The starting design is a nanobody modelled against a MORN repeat variant from Bhargavaea, resting on it mainly through CDR1 and CDR2.

Target sequence: MKMKSNELDLAYVLNNGENLENLEENWQDDLVLKPMEGSGGPTPFTGLAYELGEDGQTVLYYGTYEDGLPHGISVFIHPNGQIKNKATIFHGTGHGWSRQWNQQGRLVFLGEYIHGVSVRFREWDEAGNLKDEKTGPSETERAIIEQRMLAAKKNWPDEADGLSYDFLESKGWPAK

Starting nanobody: EVQLVESGGGLVQAGGSLRLSCVASGIMFSLFSMAWYRQPPGNERDWVATIKGIRTKYADSVKGRFTVSRDNAKNTLYLQMNSLEPEDTATYYCWDGFNNIWGQGTLVTVSS

The two are predicted to dock like this:
Amino acid sequence: MKMKSNELDLAYVLNNGENLENLEENWQDDLVLKPMEGSGGPTPFTGLAYELGEDGQTVLYYGTYEDGLPHGISVFIHPNGQIKNKATIFHGTGHGWSRQWNQQGRLVFLGEYIHGVSVRFREWDEAGNLKDEKTGPSETERAIIEQRMLAAKKNWPDEADGLSYDFLESKGWPAK
Amino acid sequence: EVQLVESGGGLVQAGGSLRLSCVASGIMFSLFSMAWYRQPPGNERDWVATIKGIRTKYADSVKGRFTVSRDNAKNTLYLQMNSLEPEDTATYYCWDGFNNIWGQGTLVTVSS
């Protein structure tokens, strides 16, 4: 269920999103800016954006932004049209599940991130054999998560209530 | 734990090539913004190249000679450095823009 909320129809993306080529960026930080008309400077972009391949037609990336930073969904697409990567982002950092598929549509990576920190993952080789696995965060990683959770509650108090990770009640692995 | 680790530096003759790698562990490999910086001996850290999504950008001094790329399945950022010059001698650092995390650096020495 959560996987479908992180994927949009590409026709919708093209009709409702902004082409990243038409937005301004400082390439030495992550802010994406909406160009201004008139005397003001550019302002942070909020909305859906996409990126086209060299053919000018194929969507290779789309994602949502808030105040110039990725926030919400992030999807990369192989040139053949298969989904390459899907992730959820909370104000610039990975938060939730991240998935990667090869060009044949096979899942090769499934990981969970909390405030940008990897808490568990599975990785498969091209033959579909489990190649590597992390089942939980280290003590150091847990401390970083707690520190970042407190910062998120301070910076985005209305949004942070549902961002806590309960390590004692881990929900198990989602469907591929 | 949570870190970026660079490798691939070393001594190379002018005109030669090196490929640097940066492997992320303990964090989500940034799908949006990863960069290379370098610090020449006795100087400040300079921006070299950035990859955001599928787009790349380069400092004028390396444009045409260096290529940044990434392999999301391996959580690895690459810097292919060709036609190296003595002025490219520096410690090269990987930077994750979302997490504001730097690697420890890998030294590249270009001799004439």

Numbering runs sequentially along each chain, and the target's residues are always marked as such. In CDR2, K52 and R55 form salt bridges with target E25, R55 also pairs with target E51, and both join T50 and K57 against target W27. In CDR1, L31 and F32 cover a nonpolar patch that includes target P70, F76 and I89, while S33 hydrogen-bonds to target D30. F98 of CDR3 lies against target P70 and G92. All binding outcomes here are computed from predicted structures, not measured.

The first trial is K57I+I101V, and predicted affinity holds about level. K57 gives up its hold on target W27, and position 101 no longer grazes target R148. The nanobody shifts, losing the hydrogen bond from T50 but also parting E1 from the like charge of target E141. These changes may offset each other, and neither swap is kept.

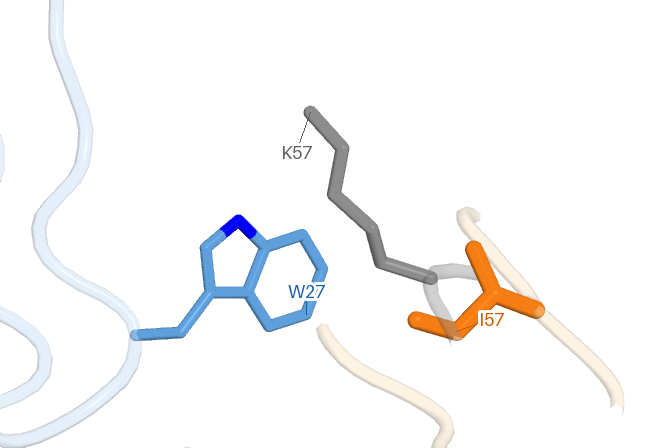
K57I beside target W27, with the old side chain in gray, the new one in orange and the target in blue. Throughout, dashed lines are the polar contacts of just the one model drawn; the text follows the consensus of the predictions, so the two can differ.

With R55V, modelled binding moves downward. Arginine reached target E25 and E51 while lying against target W27, whereas valine is short and uncharged. The variant cannot be placed reliably, so the loss of those salt bridges is an inferred cause. R55 stays.

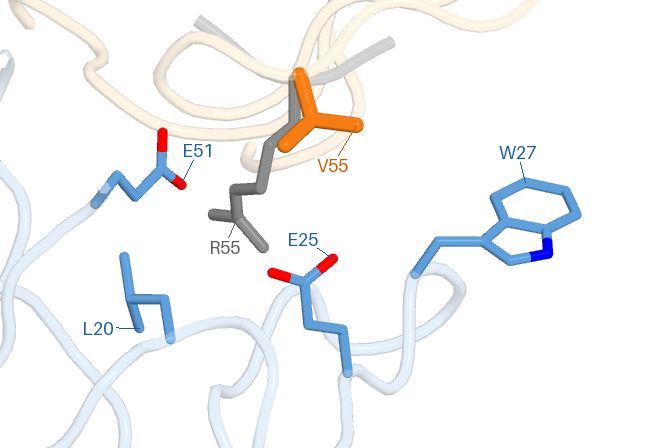
R55V with target L20, E25, W27 and E51.

Next comes L31M+T56F, predicted to bind about as tightly as the start. Methionine keeps leucine's contact with target F76 but drops target A87, and phenylalanine at 56 only brushes target W27, as threonine did. Elsewhere, M28 meets target G94. The exchange looks roughly even, and the pair is set aside.

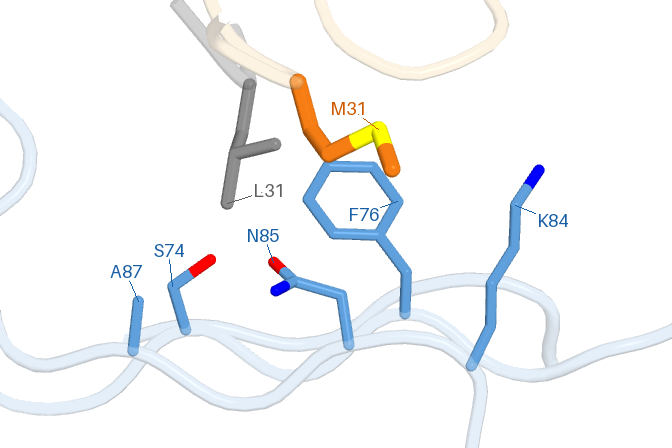
L31M among target S74, F76, K84, N85 and A87.

For F32H+N100D, expected affinity is essentially unchanged. The smaller, more polar histidine ring stays on target P70 but lets go of target S74 and I89, while M28 again finds target G94. Position 100 has no lasting partner before or after. The start remains the best design so far.

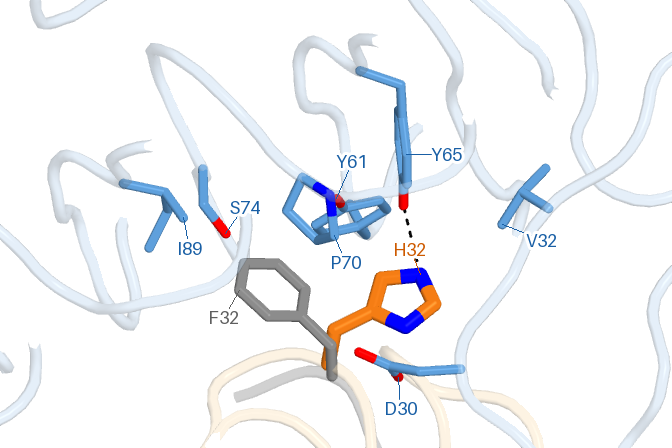
F32H with nearby target residues, including P70, S74 and I89.

According to the model, binding falls after K52L. Lysine offered both a hydrocarbon stem to target W27 and a positive tip to target E25, and leucine can supply only the hydrocarbon. No dependable pose emerges, but the result suggests that this acidic region needs the charge. K52 is retained.

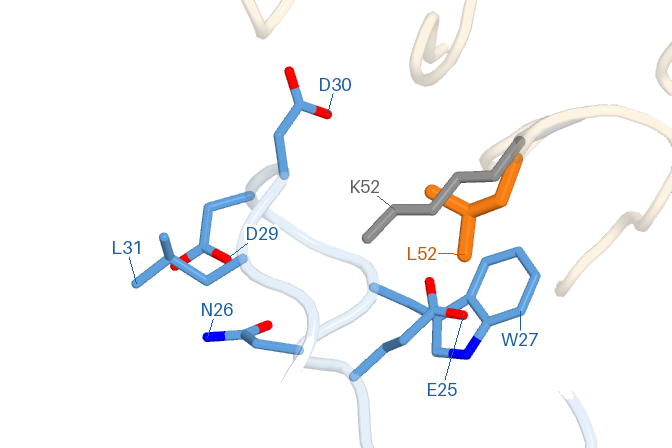
K52L laid onto the earlier pose, near target E25, W27, D29 and D30.

The swap T50G gives a binder predicted to match the best design so far. Threonine pressed against target W27 and hydrogen-bonded to its backbone, while glycine hardly reaches it. A hydrogen bond can apparently be present without adding much, perhaps because water can satisfy the same groups. The swap is not carried forward.

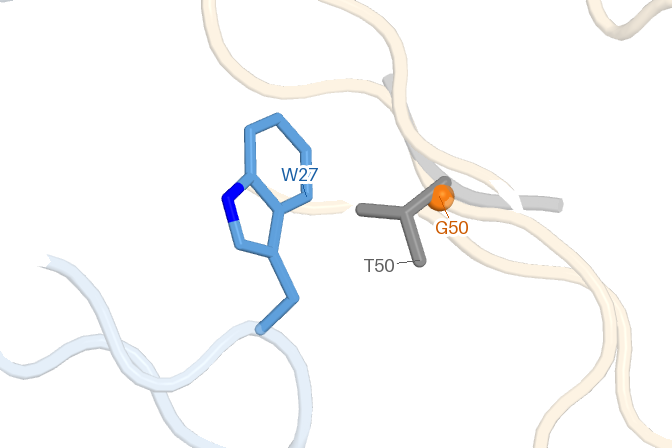
T50G next to target W27.

F32H now appears alone, and computed affinity is maintained. Again the ring keeps target P70 and loses target S74 and I89, which suggests that those two contacts are dispensable here. It also implies that N100D was not masking a penalty earlier. The starting design still stands.

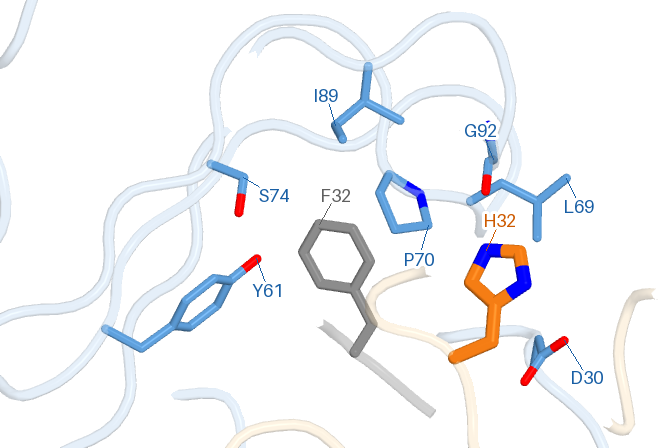
F32H amid target residues including L69, P70, S74 and I89.

After R55N+N99Y, modelled binding declines, and the pose is uncertain. N99 had only skimmed target G116 and R148, whereas R55 made salt bridges that neutral asparagine cannot. Together with R55V, this points to the missing arginine, although the bulky tyrosine may share the cost. Both swaps are dropped.

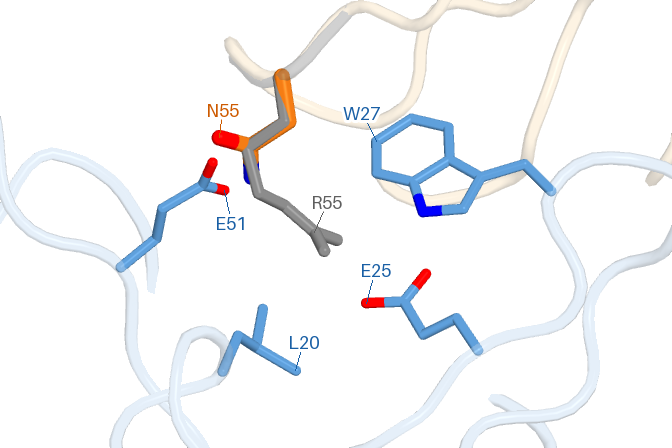
R55N overlaid on the earlier pose, with target L20, E25, W27 and E51.

The next trial, F32Y+G97R, yields a far tighter predicted binder than the start. Tyrosine keeps target P70, trades target S74 and I89 for target V32 and Y65, and hydrogen-bonds to target E25. Where glycine made no stable contact, R97 lies against target D30 and forms a salt bridge with it. I27, M28 and I54 gain packing too. Both swaps plausibly suit an acidic surface, one adding a hydroxyl and the other a positive charge, but this trial cannot divide the credit. This becomes the best design so far.

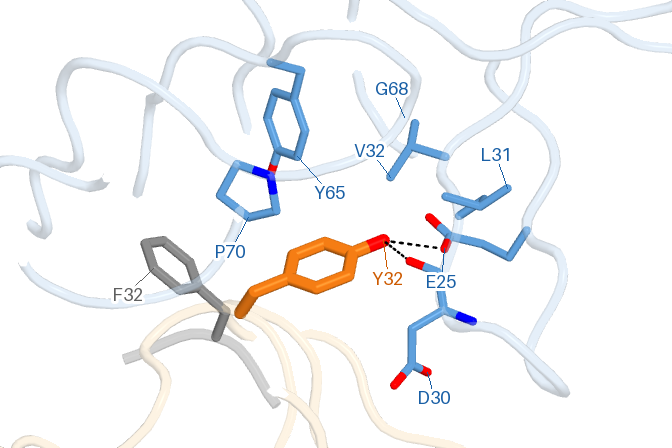
F32Y with target residues including E25, V32, Y65 and P70.

On that background comes S33D+N99D, and predicted affinity drops sharply. S33 had hydrogen-bonded to target D30, and N99 had come to do so with target R148. Aspartate at 33 would put a negative charge beside target D30, making repulsion a likely cause. Without a trustworthy pose or separate trials, N99D cannot be cleared, and neither swap is kept.

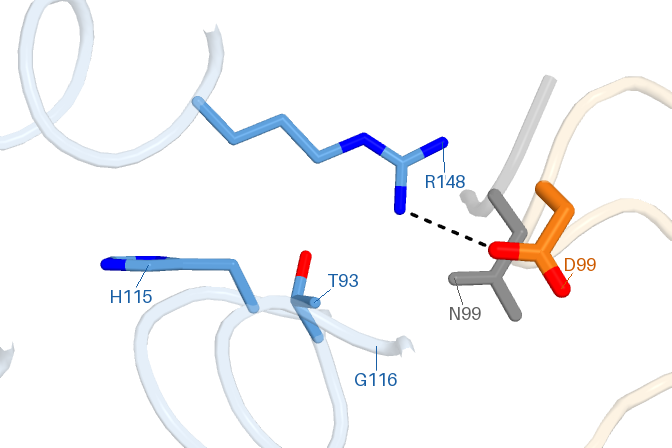
N99D near target T93, H115, G116 and R148.

With Y32N+I54V, computed binding moves far below the best design so far. Asparagine holds none of tyrosine's contacts. The shorter valine still touches target E51 and L60, but loses target F76 and a backbone hydrogen bond to target E51. The salt bridge from R97 to target D30 also disappears. Since phenylalanine, histidine and tyrosine were all accommodated at 32, an aromatic ring may be what matters there, though I54V could contribute. Y32 and I54 stay.

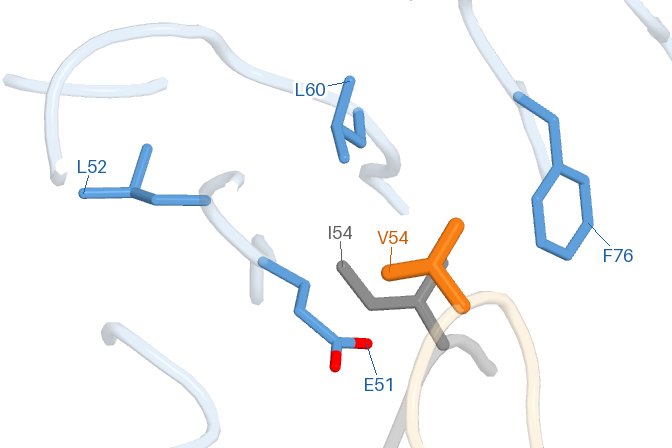
I54V beside target E51, L52, L60 and F76.

G53R produces a nanobody expected to bind more tightly than the best design so far. Glycine scarcely reached target E51 and F76. Arginine lies against both, extends to target L20 and Y61, and forms salt bridges with target E25 and E51. Its long stem seems to fill unused space while its charge meets the acids, apparently outweighing losses such as the hydrogen bond from Y32 to target E25. The swap is carried forward.

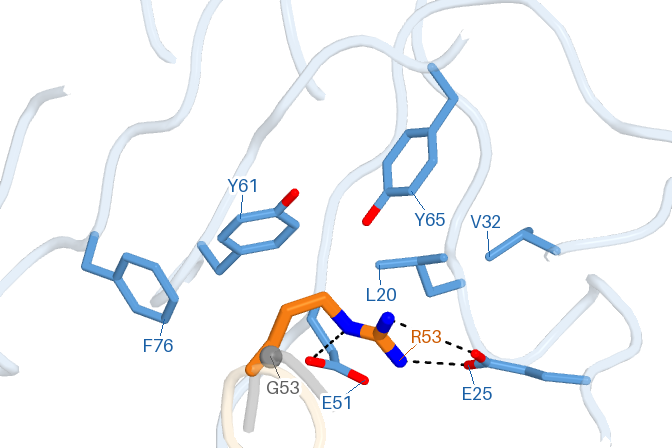
G53R among target residues including L20, E25, E51, Y61 and F76.

I27N follows, and predicted affinity improves. Isoleucine only grazed target Y113, G116 and S118, while asparagine settles against target F109 as the nanobody repositions. L31 gains target K84, R97 gains target G92 and F98 gains target A87, although other contacts go, including a backbone hydrogen bond between G26 and target S118. The benefit may come from the new seating more than from asparagine's own contact. This is now the best design so far.

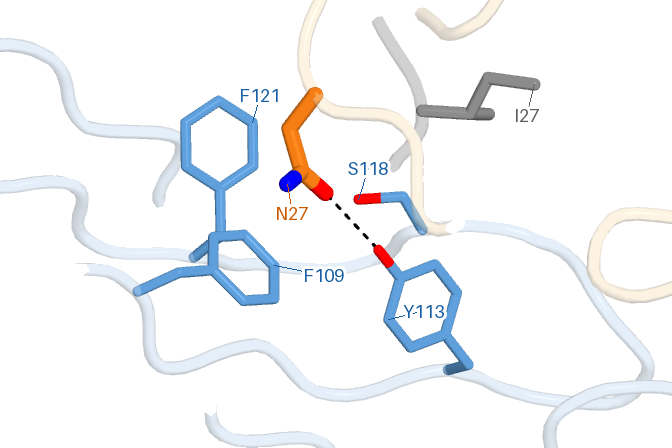
I27N with target F109, Y113, S118 and F121, the old binder laid onto the new pose.

After F98I+N99Q, modelled binding moves neither up nor down. Isoleucine retains target I89 and the backbone hydrogen bond with target G94, but covers less than the ring did, losing target A87 and Y113. Glutamine picks up target Y113 and keeps the backbone bond to target R148, while giving up a hydrogen bond to target G116. One swap may compensate for the other, and the pair is not adopted.

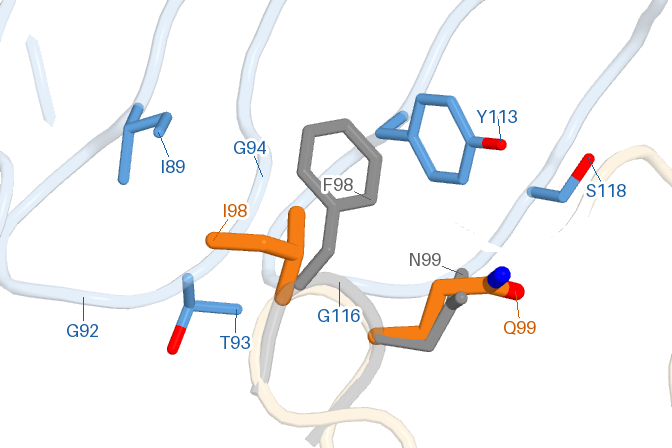
F98I+N99Q with target residues including I89, G94, Y113 and G116.

R97S+N99R makes a looser predicted binder than the best design so far. Serine loses the salt bridge to target D30 and only brushes target G92 and T93. R99 keeps the backbone bond to target R148, bringing a like charge toward it, and loses the bond to target G116. R53 and R55 also shed some packing. The lost salt bridge is a reasonable explanation, but either swap could be responsible, and both are discarded.

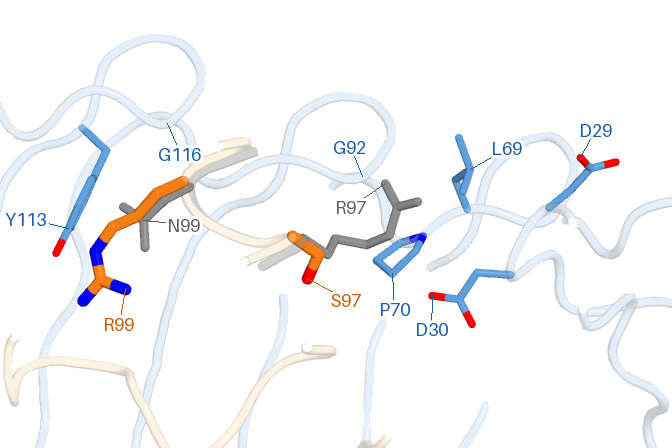
R97S+N99R with target residues including D30, G92, Y113 and G116.

The best design overall carries I27N+F32Y+G53R+G97R. It is predicted to bind far better than the start, with moderate confidence in the modelled interface.

Final sequence: EVQLVESGGGLVQAGGSLRLSCVASGNMFSLYSMAWYRQPPGNERDWVATIKRIRTKYADSVKGRFTVSRDNAKNTLYLQMNSLEPEDTATYYCWDRFNNIWGQGTLVTVSS

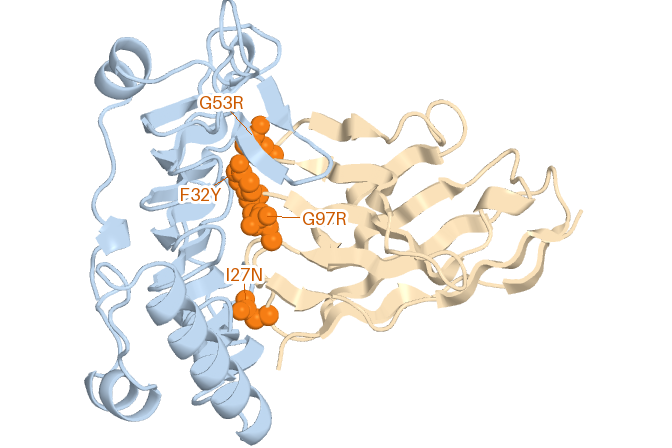
The whole final complex, with the target in pale blue, the nanobody in pale orange and the side chains that differ from the start as orange spheres.

Above all, the predictions favor long, positively charged side chains facing target E25, D30 and E51. K52, R53, R55 and R97 fill that role, with the clearest evidence at 52, 53 and 55, where swaps were made singly. Their stems also meet the target's rings, with K52 and R55 on target W27 and R53 on target Y61 and F76. Around them, the favored design has an aromatic residue at 32, nonpolar side chains at 31, 54 and 98, asparagine at 27, and neutral hydrogen-bonding residues at 33 and 99. Positions 50, 56, 57, 100 and 101 tolerated the swaps tried on the starting design. Avoid replacing K52 or R55 with shorter, neutral residues. On the less direct evidence of paired swaps, also avoid removing the ring at 32 or the arginine at 97, putting a charge at 99, or placing an acid beside target D30.